# Side-chain swaps in a minibinder against a bacterial putative zinc protease domain protein

The target was a bacterial putative ATP-dependent zinc protease domain-containing protein.

Target sequence: MARTLPTLGWREWVGLPDHGVEWLKAKVDTGARTSSLHAAGLHTFQVENREWVRFHVYPWQRSTAVQVEARVLDRRQVRSSSGNTERRPVVVLPVRIGSRTVDVEFTLTRRDQMGFRMLLGRQALRRRFLVDTGRSYLLGQPPGPLRRANRSADVGDRDDTTASNGPDTTTDG

Starting minibinder sequence: QLSIEEKISLLREMFREAEEEKDIKGFKKFLKIFRKFLKSYKKNSDAYRILKNNYPSRKKRAKRLIREIRQ

Predicted structure:
């Protein structure tokens, strides 16, 4: 039975409902099979003889950190920007995308990509969404104040550049 | 004898189903089972922390949605 799938723009505001994250910037990355999520302060531990990881997510550039703990499903080899290979934890998190919540496998990465903490790969999108590469934020946006704060953080020190000295108030940890 | 991960998976499924169907009884069952699972662990354990911290927004949302559906 064929259905019209909901359409994403090439970037969207999504949520992590298990962790109280209502707005998190995500980029669609159809060139990647698997999804990735920037994880700061990563620590591993054991619960009931299974590996778990604790880390922090910054939903957008200057947001406060949210602690996440998840079972390590797997470890995946990832090539760094320097060409070195490293093993990164893979976790599963529910992600709210528009009116839907889907379980997404994430490889946890050391860095974001241009203000995007989350990249959604084909595995997360296949048979669930269409992608409009020419549009953005089709499935909802946060309130204006949050959008303005995010835009200032994405451009760096715009507000502080108009002052004589830029602040160092980033929340990257 | 469910593992922590099986308990988390069950809770996610229960919430998702209740949310999709706007099912007040489903949300109430979710909250009851969530509390039962929390009580099965010592409060200072990693498992207790994981359960309590992984679901705070869903617990709050469940209570809010029940109120909204009731008028």
């Amino acid at each position: 039975m064929a259905r019209t799938l909901p359409t994403l723009g090439w970037r969207e505001w999504v949520g992590l409902p298990d962790h109280g994250v209502e707005w998190l910037k995500a980029k669609v990355d159809t060139g990647a099979r698997t999804s990735s999520l920037h994880a700061a302060g990563l620590h591993t531990f054991q619960v009931e003889n299974r590996e778990w990881v604790r880390f922090h997510v910054y939903p957008w550039q200057r947001s406060t950190a949210v602690q996440v703990e998840a079972r390590v499903l797997d470890r995946r080899q990832v090539r760094s920007s320097s060409g070195n290979t490293e093993r990164r934890p893979v976790v599963v998190l529910p992600v709210r995308i528009g009116s839907r919540t889907v379980d997404v496998e994430f490889t946890l990465t050391r860095r974001d990509q241009m203000g995007f903490r989350m990249l959604l790969g084909r595995q997360a999108l296949r048979r669930r969404f269409l992608v409009d590469t020419g549009r953005s934020y089709l499935l909802g946006q946060p309130p204006g104040p949050l959008r303005r704060a995010n835009r200032s953080a994405d451009v760096g020190d715009r507000d502080d550049t108009t002052a004589s000295n830029g602040p160092d108030t980033t929340t990257d940890g | 004898q469910l593992s922590i991960e099986e308990k988390i998976s069950l809770l996610r499924e229960m919430f998702r189903e209740a949310e999709e169907e706007k099912d007040i009884k489903g949300f109430k069952k979710f909250l009851k089972i969530f509390r039962k699972f929390l009580k099965s662990y010592k409060k200072n354990s990693d498992a207790y922390r994981i359960l309590k911290n992984n679901y705070p927004s869903r617990k709050k949302r469940a209570k809010r949605l029940i109120r909204e559906i009731r008028q």

Every structure and outcome described here came from computer prediction rather than from an assay.

## The target loops around Asp18 and Glu48

The first design carried Y55K, in helix 3 of the binder, and its predicted binding was weaker than that of the starting sequence. Tyr55 had only grazed target Asp18, whereas the lysine formed a salt bridge with it. Meanwhile, binder Ser57 lost its hydrogen bond to the backbone of target Gly20. The new charge pair apparently did not repay the loss of that bond or of the aromatic ring, and the starting sequence remained the running best.

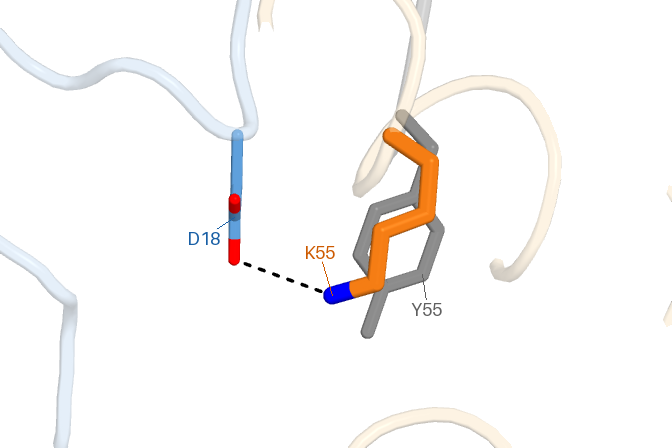
Y55K beside target Asp18, with the old side chain in gray, the new one in orange and the target in blue. Each close-up shows one of several predicted models, with close polar atoms joined by dashes; the description keeps to bonds found in a majority of the models.

S57A, also in helix 3, made predicted binding stronger. The serine had hydrogen-bonded to the backbone of target Pro17 and Gly20, while the alanine rested against target His19. A small nonpolar group may suit this loop better than a hydroxyl, which must shed water to make its bonds. The gain came even though binder Arg61 now lay near the like charge of target Arg96. This design became the running best.

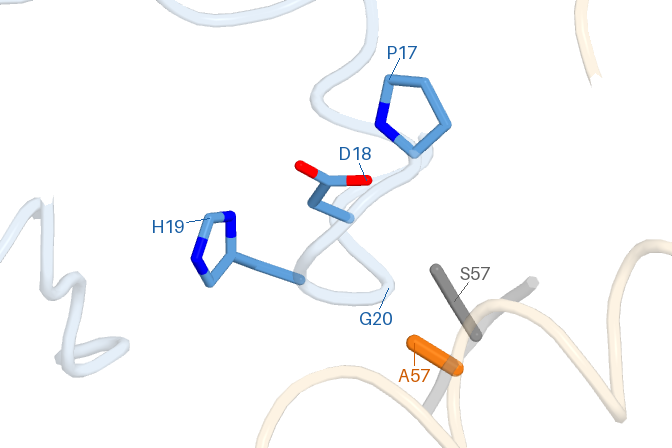
S57A with target Pro17, Asp18, His19 and Gly20.

Adding I4Y, in helix 1, gave much weaker predicted binding. Ile4 had lain against target Glu48 and Trp52. The tyrosine kept the backbone hydrogen bond to Glu48 and leaned on target Val47 and Trp52, but packing was lost between binder Ile8 and target Trp52, binder Ala57 and target His19, and binder Arg58 and target Pro17. Losses on both helices suggested that the large ring disturbed how the whole binder sat.

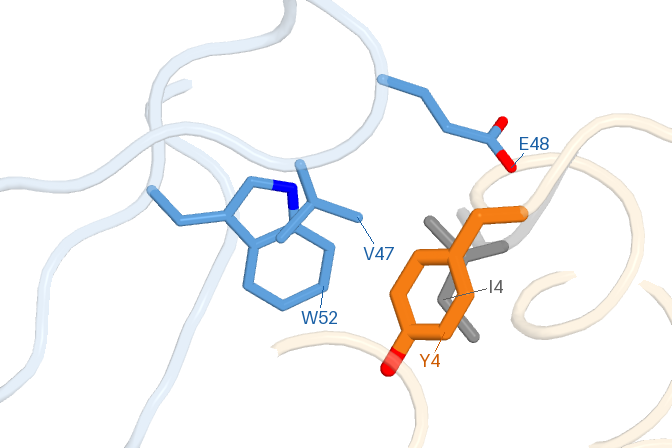
I4Y with target Val47, Glu48 and Trp52.

With R58Q in helix 3, predicted binding was essentially unchanged. Arg58 had packed against target Pro17 and Asp18 and formed a salt bridge with the latter, whereas the glutamine offered Asp18 a hydrogen bond. Elsewhere, the salt bridge from binder Arg16 to target Asp103 disappeared, as did the close approach of binder Arg61 to target Arg96. These changes may have offset one another, and the swap was not kept.

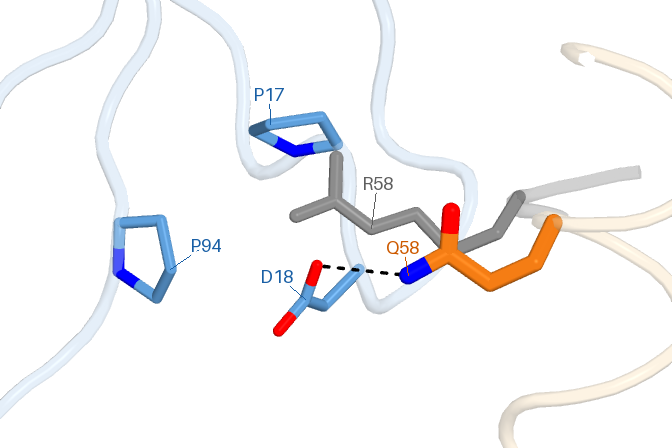
R58Q with target Pro17, Asp18 and Pro94.

The next design introduced R61L, further along helix 3, and predicted binding was stronger. Arg61 had placed a positive charge near target Arg96, while the leucine made only glancing contact with target Pro17. Because so little packing was added, relief of charge repulsion was the likelier explanation. The running best now carried S57A/R61L.

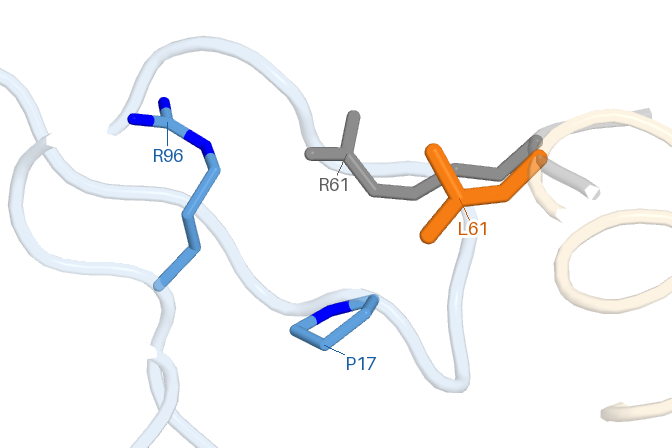
R61L with target Pro17 and Arg96.

## Around target Glu69, Glu22 and Asp103

I50N, in helix 3, weakened predicted binding greatly. Ile50 had nestled against target Trp52 and Glu69. The asparagine still touched Trp52 and formed a hydrogen bond to Glu69, while binder Asn54 lost its packing against target Asp18. A polar amide was probably a poor substitute for a branched hydrocarbon beside the tryptophan ring, even with a hydrogen bond in return.

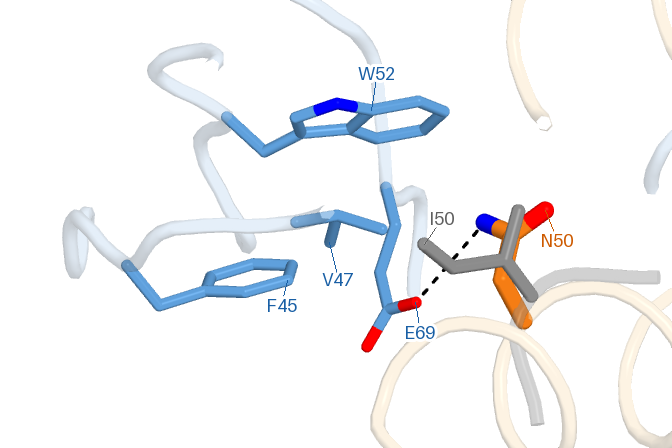
I50N with target Phe45, Val47, Trp52 and Glu69.

Reversing a helix 3 charge with R64E left predicted binding about where it had been. Arg64 had formed a salt bridge with target Glu22, and the glutamate found no lasting partner on the target. That bridge seemed to contribute little, as is common for ion pairs that compete with water. The running best retained the arginine.

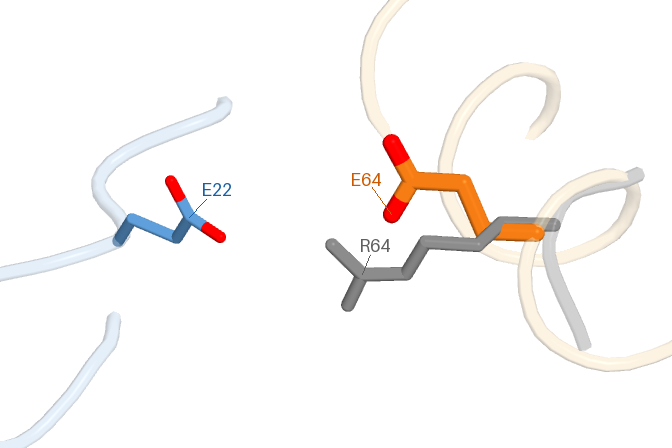
R64E beside target Glu22.

The helix 1 swap R16K made no appreciable difference to predicted binding. The lysine preserved the positive charge but did not maintain the arginine's salt bridge to target Asp103, or any other persistent target contact. Binder Ile50 gained packing against target Phe45. Either the bridge was dispensable or the new packing made up for it, and the swap was not carried forward.

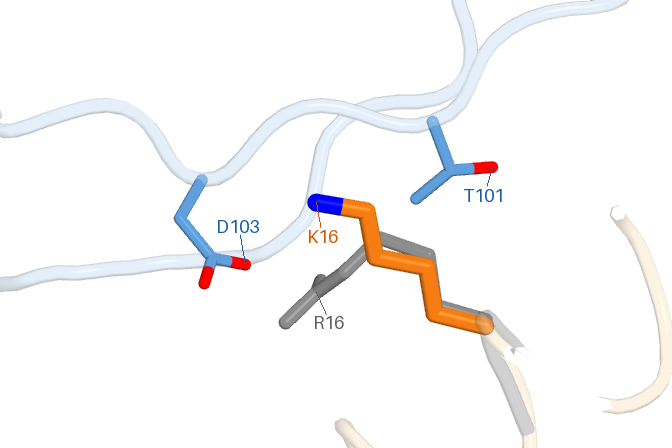
R16K with target Thr101 and Asp103.

For N53H, in helix 3, predicted binding was level with the running best. Asn53 had lightly brushed target Asp18, Gln67 and Glu69. The histidine made a hydrogen bond to the backbone of Gln67, and binder Ile50 again reached target Phe45. The contacts did not explain why these additions brought no benefit. Asn53 stayed in place.

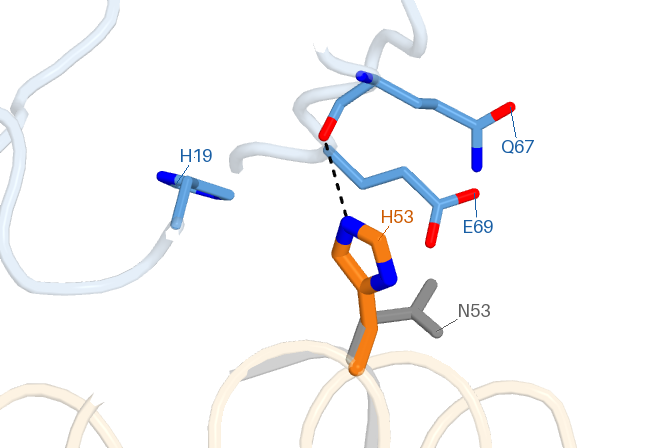
N53H with target His19, Gln67 and Glu69.

## Binder helix 1 and the target strands

I8Y, in helix 1, produced far weaker predicted binding. Ile8 had packed against target Trp52, and the tyrosine gave up that contact for a hydrogen bond to target Asp18. The exchange suggested that close nonpolar packing on the tryptophan was worth considerably more than another polar link to the aspartate.

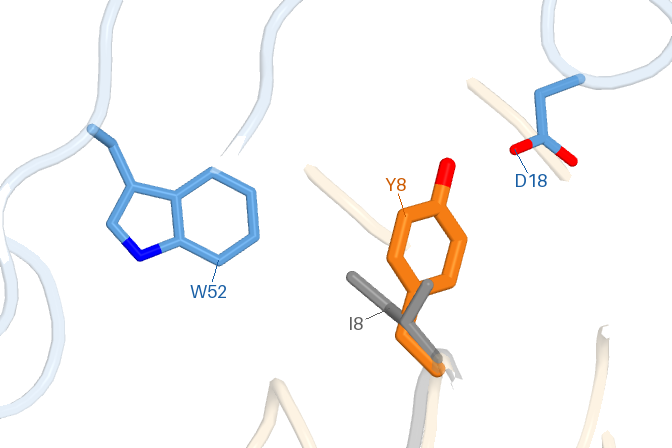
I8Y with target Asp18 and Trp52.

One turn along the same helix, R12P also left predicted binding much weaker. Arg12 had engaged the target in several ways, through a salt bridge to Asp18, a hydrogen bond to the backbone of Val92 and packing against Pro94. The proline scarcely reached Asp18. Binder Ala57 and Arg58 lost their packing against target His19 and Pro17, respectively, although binder Asp46 and Ile50 gained contact with target Phe45. Proline lacks the amide hydrogen that a helix uses for internal bonding, so distortion may have compounded the loss of the arginine.

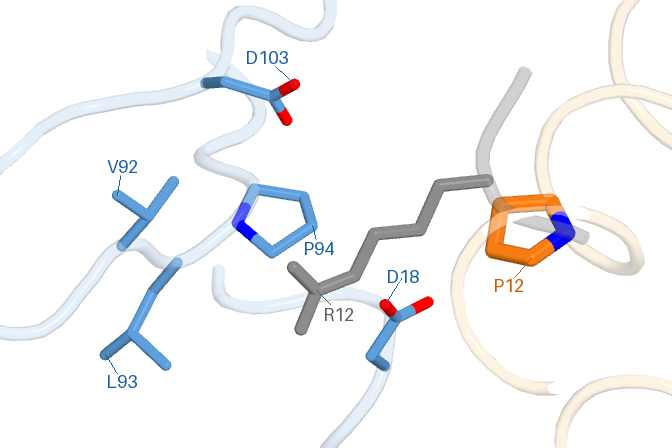
R12P with target Asp18, Val92, Leu93, Pro94 and Asp103.

A design bearing I4N showed weaker predicted binding. The backbone hydrogen bond to target Glu48 survived, but the asparagine lay against target Val47 instead of Glu48 and Trp52. Binder Asp46 lost contact with Val47, and binder Ile50 picked up target Phe45. Taken with the tyrosine result, this suggested that position 4 favored a medium-sized nonpolar side chain, able to reach Trp52 without crowding the site.

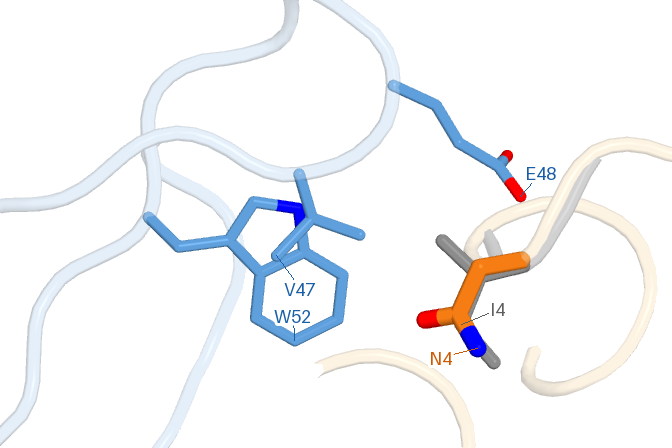
I4N with target Val47, Glu48 and Trp52.

## Binder helix 3 and the edge of the helix 1 contact

A47G, in helix 3, had little effect on predicted binding. Ala47 had made only marginal contact with target Val47, and the glycine made none consistently. Binder Ile50 came to rest against Val47, while binder Asn53 formed a hydrogen bond to target Glu69. The methyl group appeared unimportant to the interface, or else its neighbors compensated. The running best remained S57A/R61L.

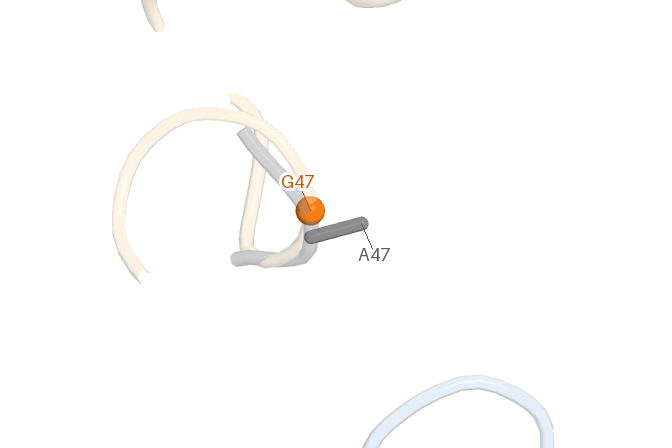
A47G, with no target residue near enough to be drawn.

When A57L was introduced, predicted binding became far weaker. In place of the alanine's contact with target His19, the leucine pressed against target Pro17 and Gly20. Binder Ile8 lost target Trp52, binder Asn54 lost target Asp18, and binder Arg12 lost its hydrogen bond to target Val92. New packing of Arg12 against Asp18, and of binder Asp46 and Ile50 against target Phe45, did not compensate. The larger side chain probably shifted the binder away from its preferred fit.

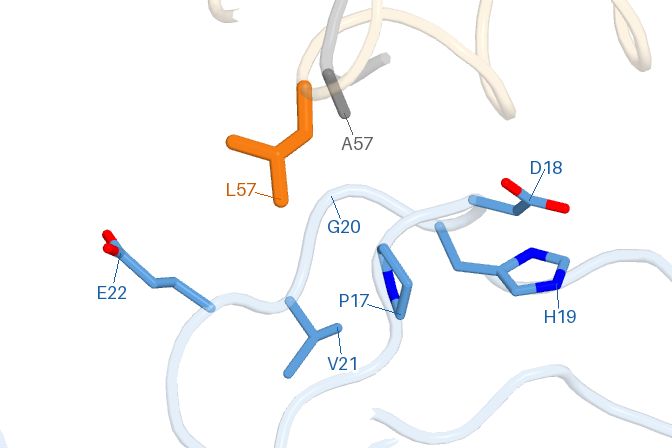
A57L with the target stretch from Pro17 to Glu22.

A57M, at the same position, likewise weakened predicted binding by a large margin. The methionine retained contact with target His19 and added Gly20, but binder Arg12 again lost its hydrogen bond to the backbone of target Val92. Since both a branched and a flexible side chain fared so poorly, size was the likely limit. Among the small residues tried, nonpolar alanine had outperformed serine.

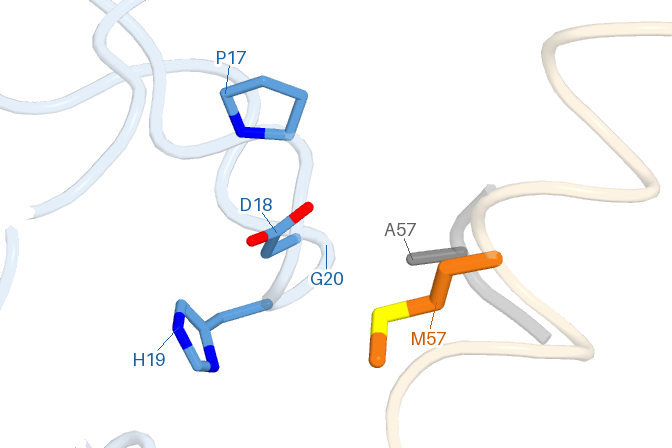
A57M with target Pro17, Asp18, His19 and Gly20.

The neighboring swap R58Y gave weaker predicted binding. Like the arginine, the tyrosine packed against target Pro17 and Asp18, but a hydrogen bond to Asp18 replaced the salt bridge. Binder Glu19 gained contacts with target Arg100 and the backbone of Thr101, while binder Arg64 came near the like charge of target Arg96. Neutral glutamine had been tolerated here, so loss of charge alone was an unlikely cause. The ring's bulk or the new repulsion may have been responsible.

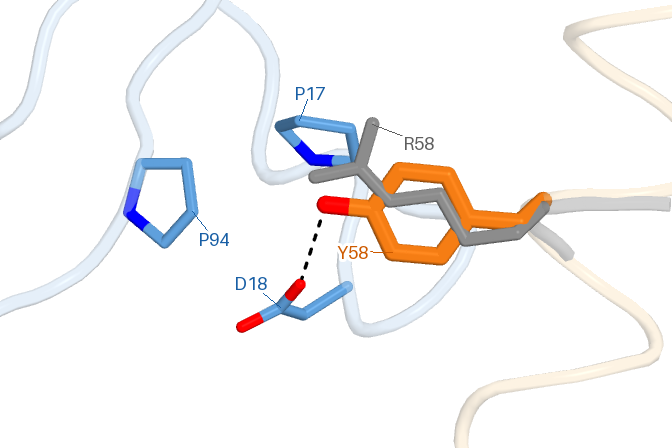
R58Y with target Pro17, Asp18 and Pro94.

In helix 1, the charge reversal E19R made predicted binding weaker. Binder Glu19 had only skimmed target Ser99 and Thr101, and the arginine held no stable target contact. Binder Asp46 and Ile50 gained packing against target Phe45, as did binder Arg49 against target Glu69, but binder Arg12 lost its hydrogen bond to target Val92. That loss may have contributed, although the contacts at position 19 itself did not account for the result.

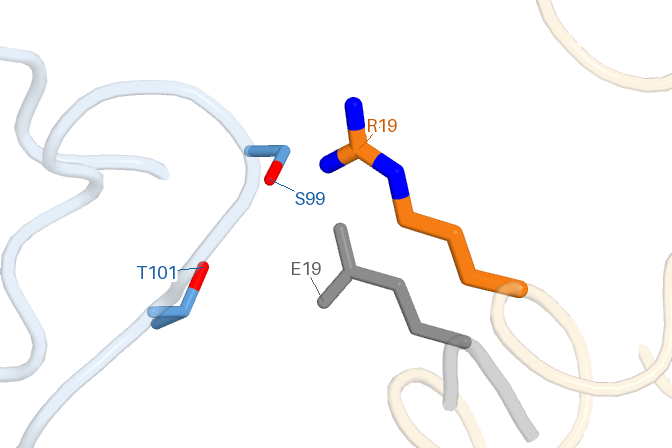
E19R with target Ser99 and Thr101.

With R49D in helix 3, predicted binding was weaker than in the running best. Arg49 had formed a salt bridge with target Glu69 while lying near the positive charge of target Arg54. The aspartate removed that repulsion, but hardly reached Arg54 and gave up the bridge. Binder Arg12, Asp46 and Asn54 lost contacts with target Val92, Val47 and Asp18, respectively. In return, binder Tyr41 hydrogen-bonded to target Glu48, and binder Asp46 and Ile50 met target Phe45. Unlike binder Arg61, Arg49 had an acidic partner that may have outweighed the nearby like charge.

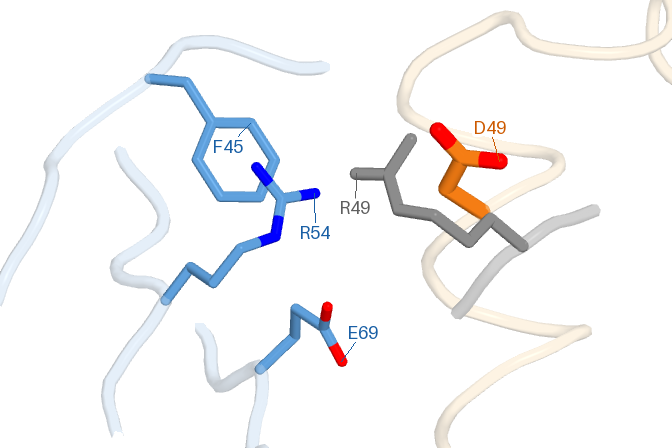
R49D with target Phe45, Arg54 and Glu69.

## The interface as a whole

The best design overall carried S57A/R61L, and its predicted binding was much stronger than that of the starting sequence. Its interface was modelled with confidence.

Final minibinder sequence: QLSIEEKISLLREMFREAEEEKDIKGFKKFLKIFRKFLKSYKKNSDAYRILKNNYPARKKLAKRLIREIRQ

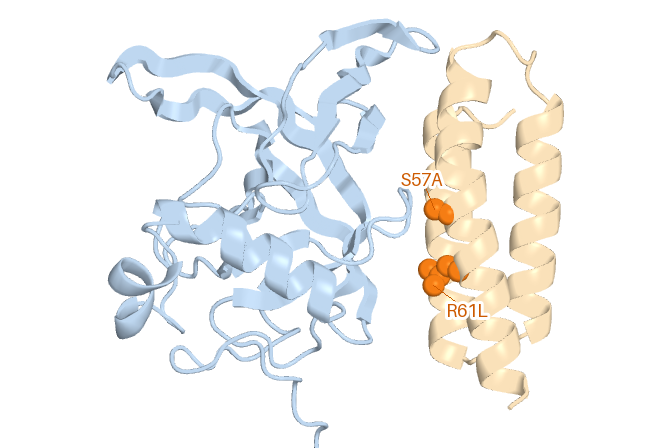
The whole final complex, with the target in pale blue, the binder in pale orange and the side chains changed by S57A/R61L as orange spheres.

The predictions favored a binder that surrounded target Trp52 with aliphatic side chains, here isoleucines at positions 4, 8 and 50. They also favored arginine at binder position 12, linking target Asp18, Val92 and Pro94, and arginine at position 49, paired with target Glu69. Against the target's Pro17–Gly20 loop, binder position 57 did best when small and nonpolar, position 58 accepted arginine or glutamine, and position 61 did better as an uncharged leucine. The salt bridges from binder Arg16 and Arg64 each appeared expendable, and positions 47 and 53 tolerated the swaps tried.

The predictions disfavored tyrosine at binder positions 4, 8 and 58, asparagine at 4 and 50, large side chains at 57 and proline at 12, along with lysine at 55 and charge reversals at 19 and 49. An extra hydrogen bond or salt bridge was no reliable route to stronger predicted binding. The favored design kept the nonpolar packing around target Trp52, fitted a small side chain against target His19 and avoided an unpaired positive charge beside target Arg96.